The target is a bacterial ABM domain-containing protein: MAATYLNNVRVRCKEGCEDKFIAETKQWVNPEGMLDAYWAKTGERSYCFVGLWESEEKLVAARPVMIEHLNRVREFFEELSPDLGVTDPVSGSVVTHKA

The starting antibody Fv, numbered sequentially along each chain (H: heavy, L: light; target residues carry no prefix), is: VH: EVQLVESGGGLVQPDGSLRLSCAVSGYSYFSRITWNWIRQAPGKGLEWVASVYSETISAYNPSVKGRITISRDDSKNTFYLQMNSLRAEDTAVYYCARDSGGWSPLGFDVWGQGTLVTVSS VL: DIQLTQSPSSLSASVGDRVTITCRASQSISYVSSLFLNWYQQKPGKAPKLLIYAASNLKSGVPSRFSGSGSGTDFTLTISSLQPEDFATYYCQQWWDDSSTFGQGTKVEIK

Predicted complex (target, then binder):
Amino acid sequence: MAATYLNNVRVRCKEGCEDKFIAETKQWVNPEGMLDAYWAKTGERSYCFVGLWESEEKLVAARPVMIEHLNRVREFFEELSPDLGVTDPVSGSVVTHKA
Amino acid sequence: EVQLVESGGGLVQPDGSLRLSCAVSGYSYFSRITWNWIRQAPGKGLEWVASVYSETISAYNPSVKGRITISRDDSKNTFYLQMNSLRAEDTAVYYCARDSGGWSPLGFDVWGQGTLVTVSS
Amino acid sequence: DIQLTQSPSSLSASVGDRVTITCRASQSISYVSSLFLNWYQQKPGKAPKLLIYAASNLKSGVPSRFSGSGSGTDFTLTISSLQPEDFATYYCQQWWDDSSTFGQGTKVEIK
Repeated sequence: MAATYLNNVRVRCKEGCEDKFIAETKQWVNPEGMLDAYWAKTGERSYCFVGLWESEEKLVAARPVMIEHLNRVREFFEELSPDLGVTDPVSGSVVTHKA
Repeated sequence: EVQLVESGGGLVQPDGSLRLSCAVSGYSYFSRITWNWIRQAPGKGLEWVASVYSETISAYNPSVKGRITISRDDSKNTFYLQMNSLRAEDTAVYYCARDSGGWSPLGFDVWGQGTLVTVSS
Repeated sequence: DIQLTQSPSSLSASVGDRVTITCRASQSISYVSSLFLNWYQQKPGKAPKLLIYAASNLKSGVPSRFSGSGSGTDFTLTISSLQPEDFATYYCQQWWDDSSTFGQGTKVEIK
């Protein structure tokens, strides 16, 4: 099934916390409607989450699971700004998919 | 300083329509979070009305679904509550509120001062 | 649609008293370690103010005499030593999925 919606979260780990963060991400269980999930290192202590979803409705309904996943790793992140806190989320409808 | 200001309240006849607006200022990430309407009838408790997660995804209290529509205009940092087929039980102060967490259970951390909607003939 | 029932609906207390308010959900609003229950304070003529999020986390600027606890379906707000400014109505709120509900409120009055 091809994804129709994507969510992305950018974070920055505190010094000394990267190994603990990565270990926690290996314990995640994809909620219903999440087709695939990735964490990628994008710079010094910087990481990007990408979730691929059947639909935006499935992502919104997965709120308890997604919040639990964030809560397990939140302590490893440093504040990005007072308005964002520790996460910089962006999401949107998939406009192009090539397999 | 984040500020939320409701407008558009007033007196309306039963079965009438009204559009509330919430203008958001002092906040750079309007498009990234969920915006919310909560109401309170005179002498009563708080009642969640609707939330808008994106320009296409919203959720509604079952008691208002089909009559009330929440929407947002990210270019204006403003979101709306369109109320149709109004009934006496819709009489309330309507608050707009921010959930600053997006994906976080942080709750409604910033509220407007409220706008009164009165449904009477 | 998750219903929240607060107890008591009202109470009278004196300055310095320990006050406990409960909130019971019609189904579990805990997922693993995450708790989906918030507490608000509202004074007459004013908008509500967030006190506690995720059952036990104090919002910045809220006095430490406020605390929250609980899991599953049963949650508690405690004011360890009631102050004059704490006479207000308190609401619990759940936001488990895309929909939210509030408890009916608990009014705390001066004795």

All structures and outcomes here are predictions, with no binding measurements behind them.

Trial 1 makes the replacements L:p.Tyr31Ile/L:p.Phe36Leu in the starting design, and predicted affinity falls sharply. Both original rings belong to CDR-L1 and rest on a helical part of the target, L:Tyr31 against Pro64, Val65 and Glu68, and L:Phe36 against Pro64 and Ile67. The variant cannot be placed reliably, so its contacts are unknown. Smaller aliphatic side chains may cover this surface less well, although they remain hydrophobic.

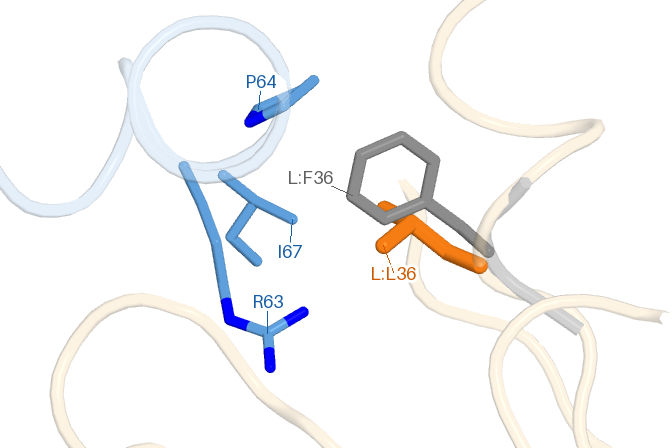
L:p.Phe36Leu is overlaid on the earlier pose, with the old side chain gray, the new one orange, and target Arg63, Pro64 and Ile67 blue. Each close-up shows one of several predicted models, with close polar atoms joined by dashes; the text follows the consensus of the predictions, so the two can differ.

With H:p.Thr56His/L:p.Trp95Glu in trial 2, predicted affinity falls. In the working design, H:Thr56 of CDR-H2 hydrogen-bonds to Glu56, while L:Trp95 of CDR-L3 lies against Arg63 and makes a backbone hydrogen bond to it. Glutamate might seem a natural partner for arginine, but no dependable pose emerges to support that pairing.

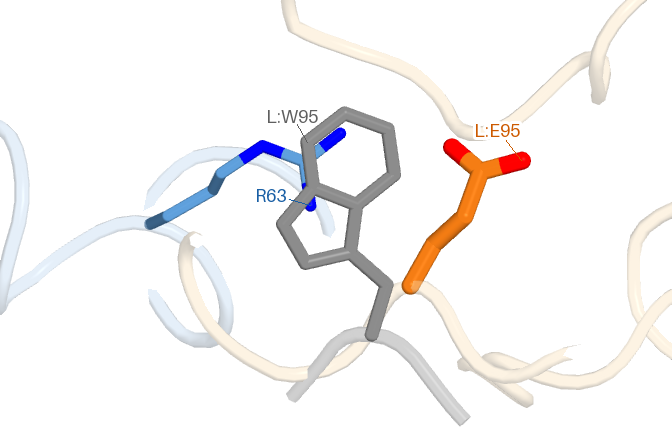
L:p.Trp95Glu is shown beside target Arg63.

Trial 3 introduces H:p.Tyr29Asn/L:p.Phe36Trp, and predicted affinity falls steeply. H:Tyr29 of CDR-H1 normally leans on the target loop residues Asp83 and Leu84. Asparagine offers less packing surface there, and tryptophan may be too bulky beside Pro64 and Ile67. With the variant's placement uncertain, both explanations remain guesses.

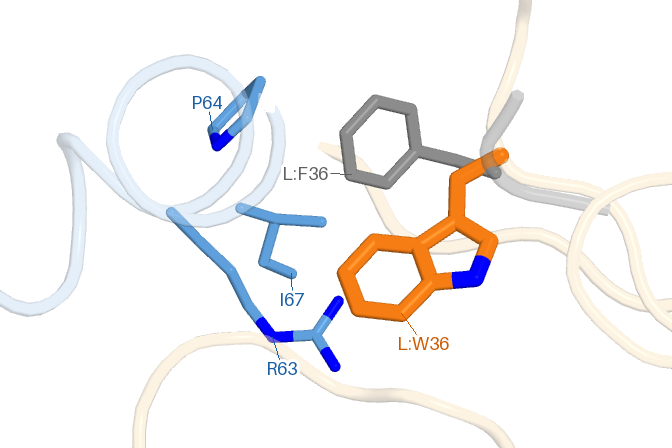
L:p.Phe36Trp is laid onto the earlier pose near target Arg63, Pro64 and Ile67.

In trial 4, H:p.Ser104Ile/L:p.Tyr31Arg brings a fall in predicted affinity. Isoleucine lacks the hydroxyl with which H:Ser104 of CDR-H3 hydrogen-bonds to Arg74. Arginine at L:31 could in principle pair with Glu68, but it gives up the ring that covers Pro64 and Val65. No trustworthy pose shows which loss matters.

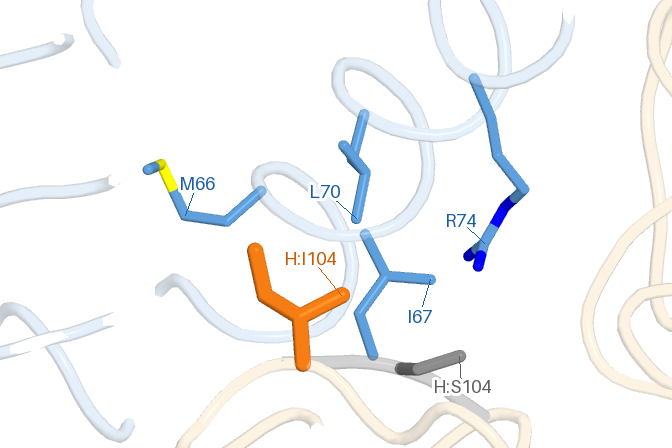
H:p.Ser104Ile appears among target Met66, Ile67, Leu70 and Arg74.

Trial 5 combines H:p.Tyr29Glu/L:p.Tyr31Ile, and the fall in predicted affinity is large. Aromatic rings disappear from both the loop contact and the helical contact, and the binding arrangement is unresolved. Repulsion between the new glutamate and target Asp83 could add to the cost of lost packing.

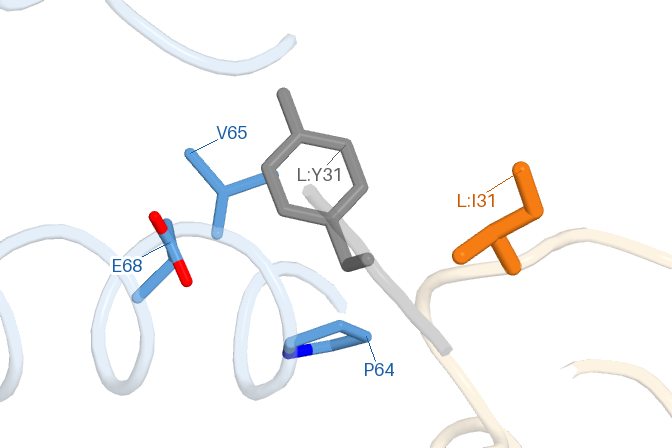
L:p.Tyr31Ile is superimposed on the earlier pose by target Pro64, Val65 and Glu68.

For H:p.Tyr29Ile/H:p.Tyr53Phe, trial 6, predicted affinity falls. H:Tyr53 of CDR-H2 touches Val60, and phenylalanine preserves its ring. Isoleucine changes the shape facing Asp83 and Leu84 much more, which makes it the likelier cause, although the new contacts cannot be established.

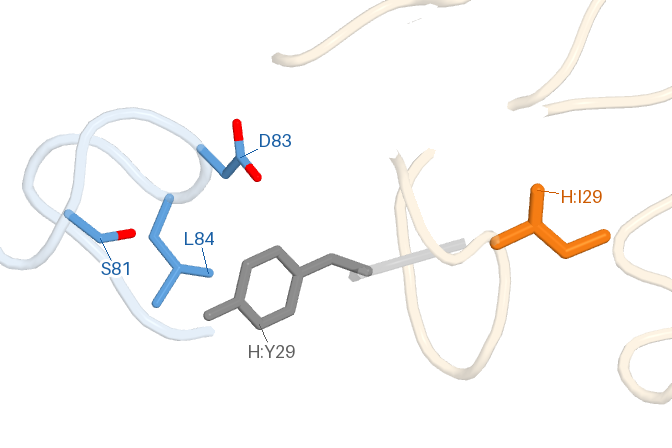
H:p.Tyr29Ile is set onto the earlier pose beside target Ser81, Asp83 and Leu84.

Trial 7 applies H:p.Tyr53Glu/H:p.Ile57Glu, and predicted affinity falls a long way. The original side chains provide packing, H:Tyr53 on Val60 and H:Ile57 on Glu56 and Glu57. The variant has no reliable pose, but adding negative charges opposite an already acidic patch is plausibly unfavorable.

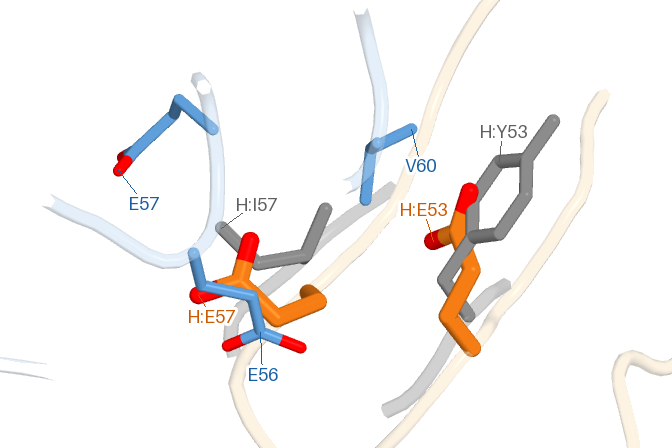
H:p.Tyr53Glu/H:p.Ile57Glu is overlaid on the earlier pose with target Glu56, Glu57 and Val60.

Trial 8 introduces H:p.Ile57Phe/H:p.Gly102Leu, and predicted affinity rises sharply. H:Phe57 keeps the contacts with Glu56 and Glu57 and also reaches Val60. In CDR-H3, H:Leu102 lies against Arg63, where glycine had no lasting contact. The added packing seems to outweigh the loss of the hydrogen bond from H:Ser104 to Arg74, though neither replacement can be credited alone. Both enter the working design.

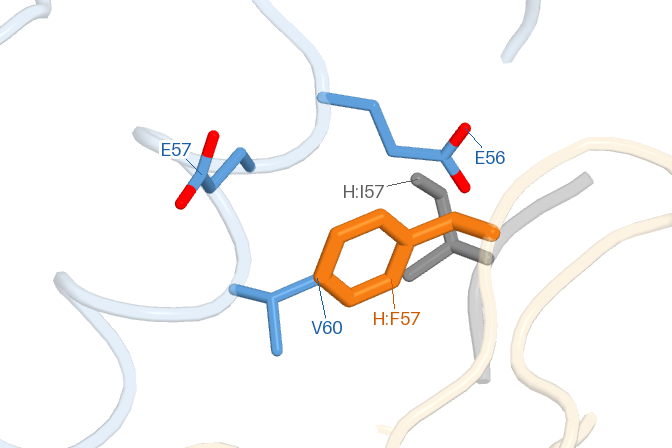
H:p.Ile57Phe is shown with target Glu56, Glu57 and Val60.

With H:p.Ser54Asn/H:p.Thr56His in trial 9, predicted affinity falls far below that of the new working design. Both original CDR-H2 residues hydrogen-bond to Glu56. H:Asn54 keeps that bond and adds one to Tyr5, but H:His56 disengages, and L:Trp95 loses its packing against Arg63. A new hydrogen bond evidently need not repay losses elsewhere.

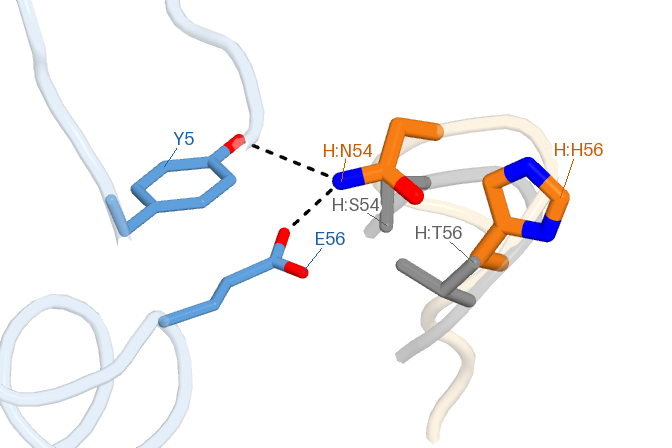
H:p.Ser54Asn/H:p.Thr56His appears beside target Tyr5 and Glu56.

Trial 10, H:p.Phe57Met/H:p.Pro105Ser, gives a large fall in predicted affinity. Methionine still meets Glu56, Glu57 and Val60, and serine in CDR-H3 still meets Ile67, so the contacts do not explain the result. One possibility is that the rigid phenyl ring and proline hold a shape that more flexible residues cannot.

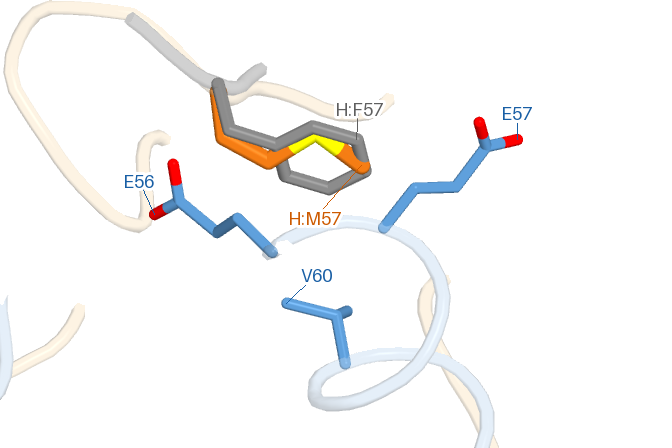
H:p.Phe57Met is drawn against target Glu56, Glu57 and Val60.

In trial 11 the replacements are H:p.Trp103Phe/L:p.Trp96Val, and predicted affinity falls steeply. H:Trp103 of CDR-H3 contacts Leu59 and Met66, whereas phenylalanine contacts Val9 and Met66. In CDR-L3, valine loses the hold that L:Trp96 has on Pro64. Either change in packing could be responsible.

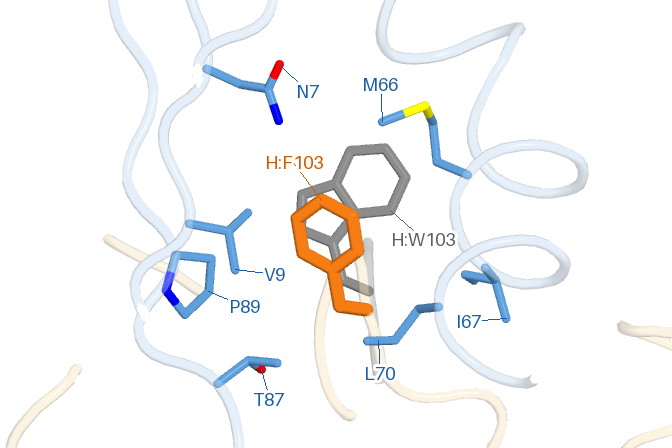
H:p.Trp103Phe is shown among target residues including Val9, Met66, Ile67 and Leu70.

Trial 12 makes L:p.Val32Gly/L:p.Trp96Val, and predicted affinity holds about steady. Glycine only grazes Glu68, on which L:Val32 rests, while L:Val96 this time keeps contact with Pro64. This tolerance points toward H:Phe103 as the problem in trial 11, though the valine behaves differently in the two variants. The working design stays as it is.

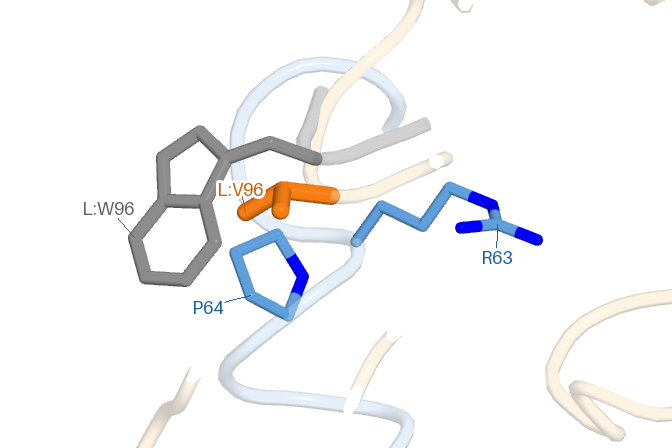
L:p.Trp96Val appears next to target Arg63 and Pro64.

Under H:p.Arg32Trp/L:p.Tyr31Arg, trial 13, predicted affinity falls heavily. H:Arg32 of CDR-H1 forms a salt bridge with Asp88 on a target strand and also touches Val90. Tryptophan cannot supply that charge, and the ring at L:31 is removed as well. Both losses may contribute, but the complex is too uncertain to show new contacts.

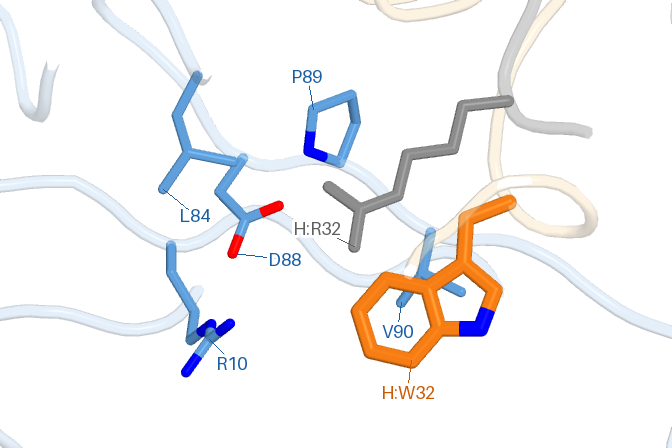
H:p.Arg32Trp is drawn with target Arg10, Leu84, Asp88, Pro89 and Val90.

Trial 14 brings L:p.Tyr31Asp/L:p.Phe36Thr and a large fall in predicted affinity. L:Asp31 makes no stable contact, and L:Thr36 merely brushes Ile67 and Asn71. The pose shifts, and Glu68 loses its backbone hydrogen bond with L:Ser33 and its hydrogen bonds with L:Ser34. This suggests that the aromatic residues help position the neighboring serines as well as covering the helix.

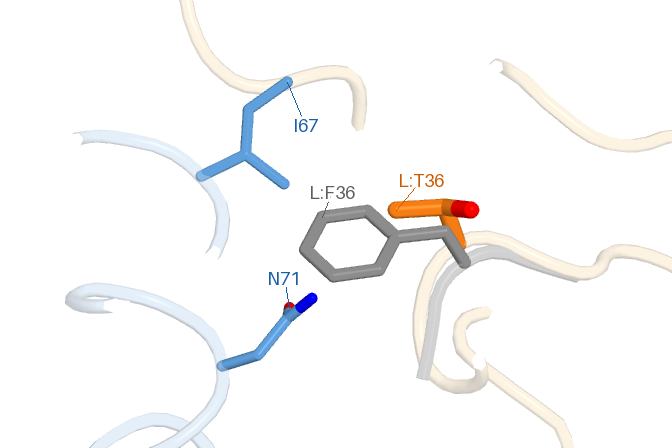
L:p.Phe36Thr is shown by target Ile67 and Asn71, with the old binder laid onto the new pose.

After H:p.Pro105Ser/L:p.Ser34Asp in trial 15, predicted affinity falls sharply. H:Ser105 only skims Arg63 and Ile67, where proline sits against Ile67. L:Asp34 keeps the hydrogen bond to Asn71, but puts a negative charge against Glu68 in place of serine's hydrogen bonds, and L:Ser33 loses its bonds to Glu68 too. Charge repulsion is a likely contributor, though the proline replacement also features in the large fall of trial 10.

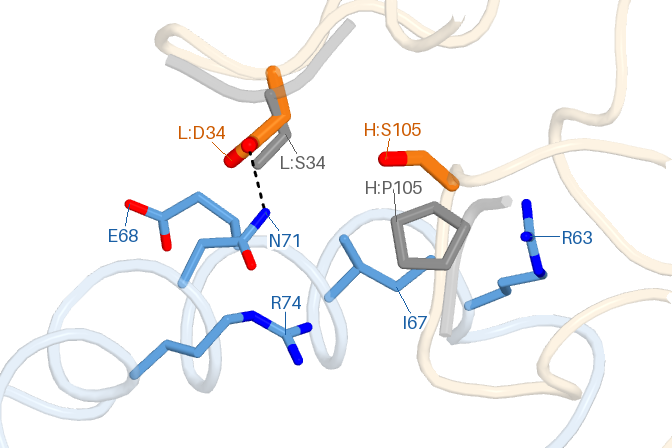
H:p.Pro105Ser/L:p.Ser34Asp appears with target Arg63, Ile67, Glu68, Asn71 and Arg74.

Trial 16, H:p.Tyr53Phe/H:p.Leu102Ile, leaves predicted affinity essentially unchanged. Phenylalanine retains the contact with Val60, so the tyrosine hydroxyl looks dispensable, consistent with suspecting H:Ile29 in trial 6. H:Ile102 still meets Arg63, adds a backbone hydrogen bond to it and reaches Val60, without a net benefit for the pair. Neither replacement is kept.

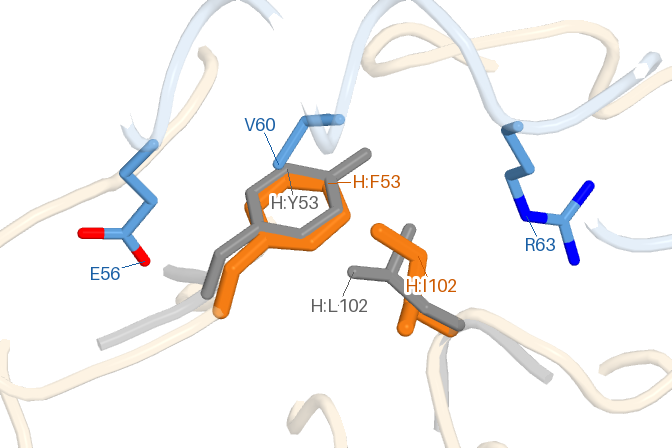
H:p.Tyr53Phe/H:p.Leu102Ile is drawn near target Glu56, Val60 and Arg63.

With H:p.Trp103Asp/L:p.Asp97Thr in trial 17, predicted affinity rises. H:Trp103 lies on Leu59 and Met66, but aspartate finds different partners. It forms a salt bridge and a backbone hydrogen bond with Arg74, settles against Gly85 and Val86, and hydrogen-bonds to the backbone of Val86. In CDR-L3, L:Asp97 hardly reaches Val60, Ala61 and Arg63, whereas threonine fits against Ala61 and Pro64. The gain may come from the new polar network, the closer packing or both, and the pair joins the working design.

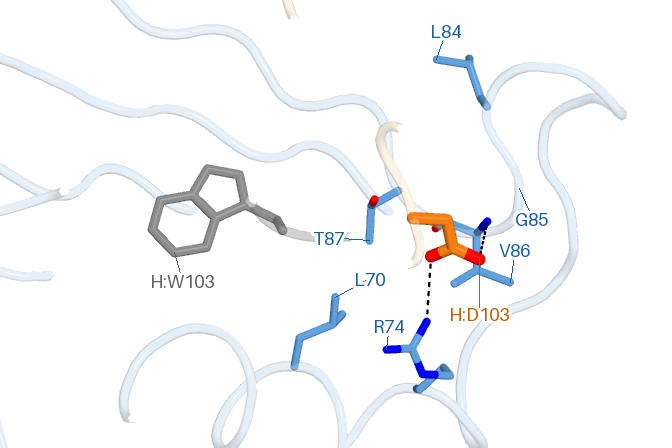
H:p.Trp103Asp is shown near target Arg74, Gly85 and Val86, with the old binder laid onto the new pose.

Trial 18 applies H:p.Asp99Glu/H:p.Gly101Leu, and predicted affinity stays about level. Neither original CDR-H3 residue has a persistent contact in the working design. The longer glutamate forms a salt bridge with Arg63, leucine just brushes Asp83, and H:Tyr27 gains contact with Asp83. However, H:Leu102 leaves Pro89, its partner in the working design, and H:Asp103 loses its backbone bond to Arg74 and its contact with Gly85. Gains and losses appear to cancel, and the replacements are not carried forward.

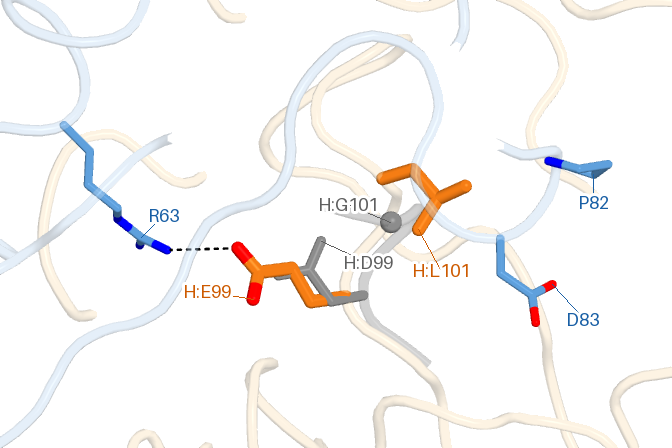
H:p.Asp99Glu/H:p.Gly101Leu appears beside target Arg63, Pro82 and Asp83.

The best design overall carries H:p.Ile57Phe/H:p.Gly102Leu/H:p.Trp103Asp/L:p.Asp97Thr, with a confidently modelled interface and a predicted affinity far above the start. Its sequence is: VH: EVQLVESGGGLVQPDGSLRLSCAVSGYSYFSRITWNWIRQAPGKGLEWVASVYSETFSAYNPSVKGRITISRDDSKNTFYLQMNSLRAEDTAVYYCARDSGLDSPLGFDVWGQGTLVTVSS VL: DIQLTQSPSSLSASVGDRVTITCRASQSISYVSSLFLNWYQQKPGKAPKLLIYAASNLKSGVPSRFSGSGSGTDFTLTISSLQPEDFATYYCQQWWTDSSTFGQGTKVEIK

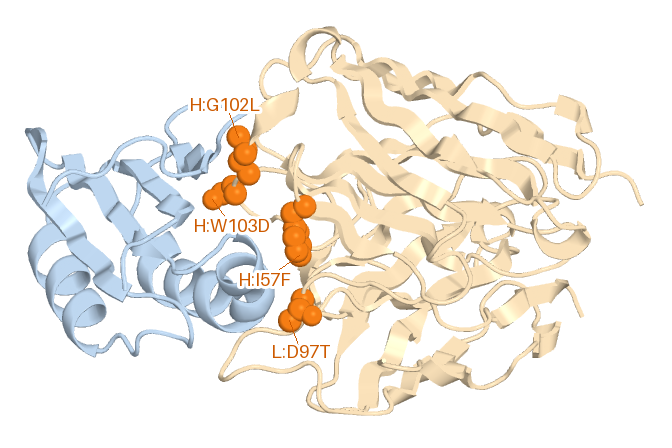
The whole final complex is shown with the target pale blue, the binder pale orange, and side chains that differ from the start as orange spheres.

Along the target's helical surface from Pro64 to Asn71, the predictions favor aromatic packing combined with small, neutral hydrogen-bonding residues. L:Tyr31 and L:Phe36 supply the rings, L:Ser33 and L:Ser34 engage Glu68, and H:Pro105 rests on Ile67, with L:Trp95 nearby on Arg63. Around Glu56, Glu57 and Val60 they favor a similar mixture: rings at H:53 and H:57, and small hydroxyl side chains at H:54 and H:56.

Around the target's loop and strand, the favored design puts H:Tyr29 on Asp83 and Leu84 and an aliphatic H:102 on Pro89. It also matches charges, with H:Arg32 opposite Asp88 and H:Asp103 opposite helical Arg74, and places neutral L:Thr97 on Ala61 and Pro64. Positions L:32, L:96, H:99 and H:101 appear more tolerant.

The predictions disfavor acidic residues facing Glu56, Glu57, Glu68 or Asp83, replacing the contacting aromatic residues at H:29, L:31 and L:36, and giving up H:Arg32 or H:Pro105. Because every trial changes two residues, these preferences are firmer for the pairs than for any single position.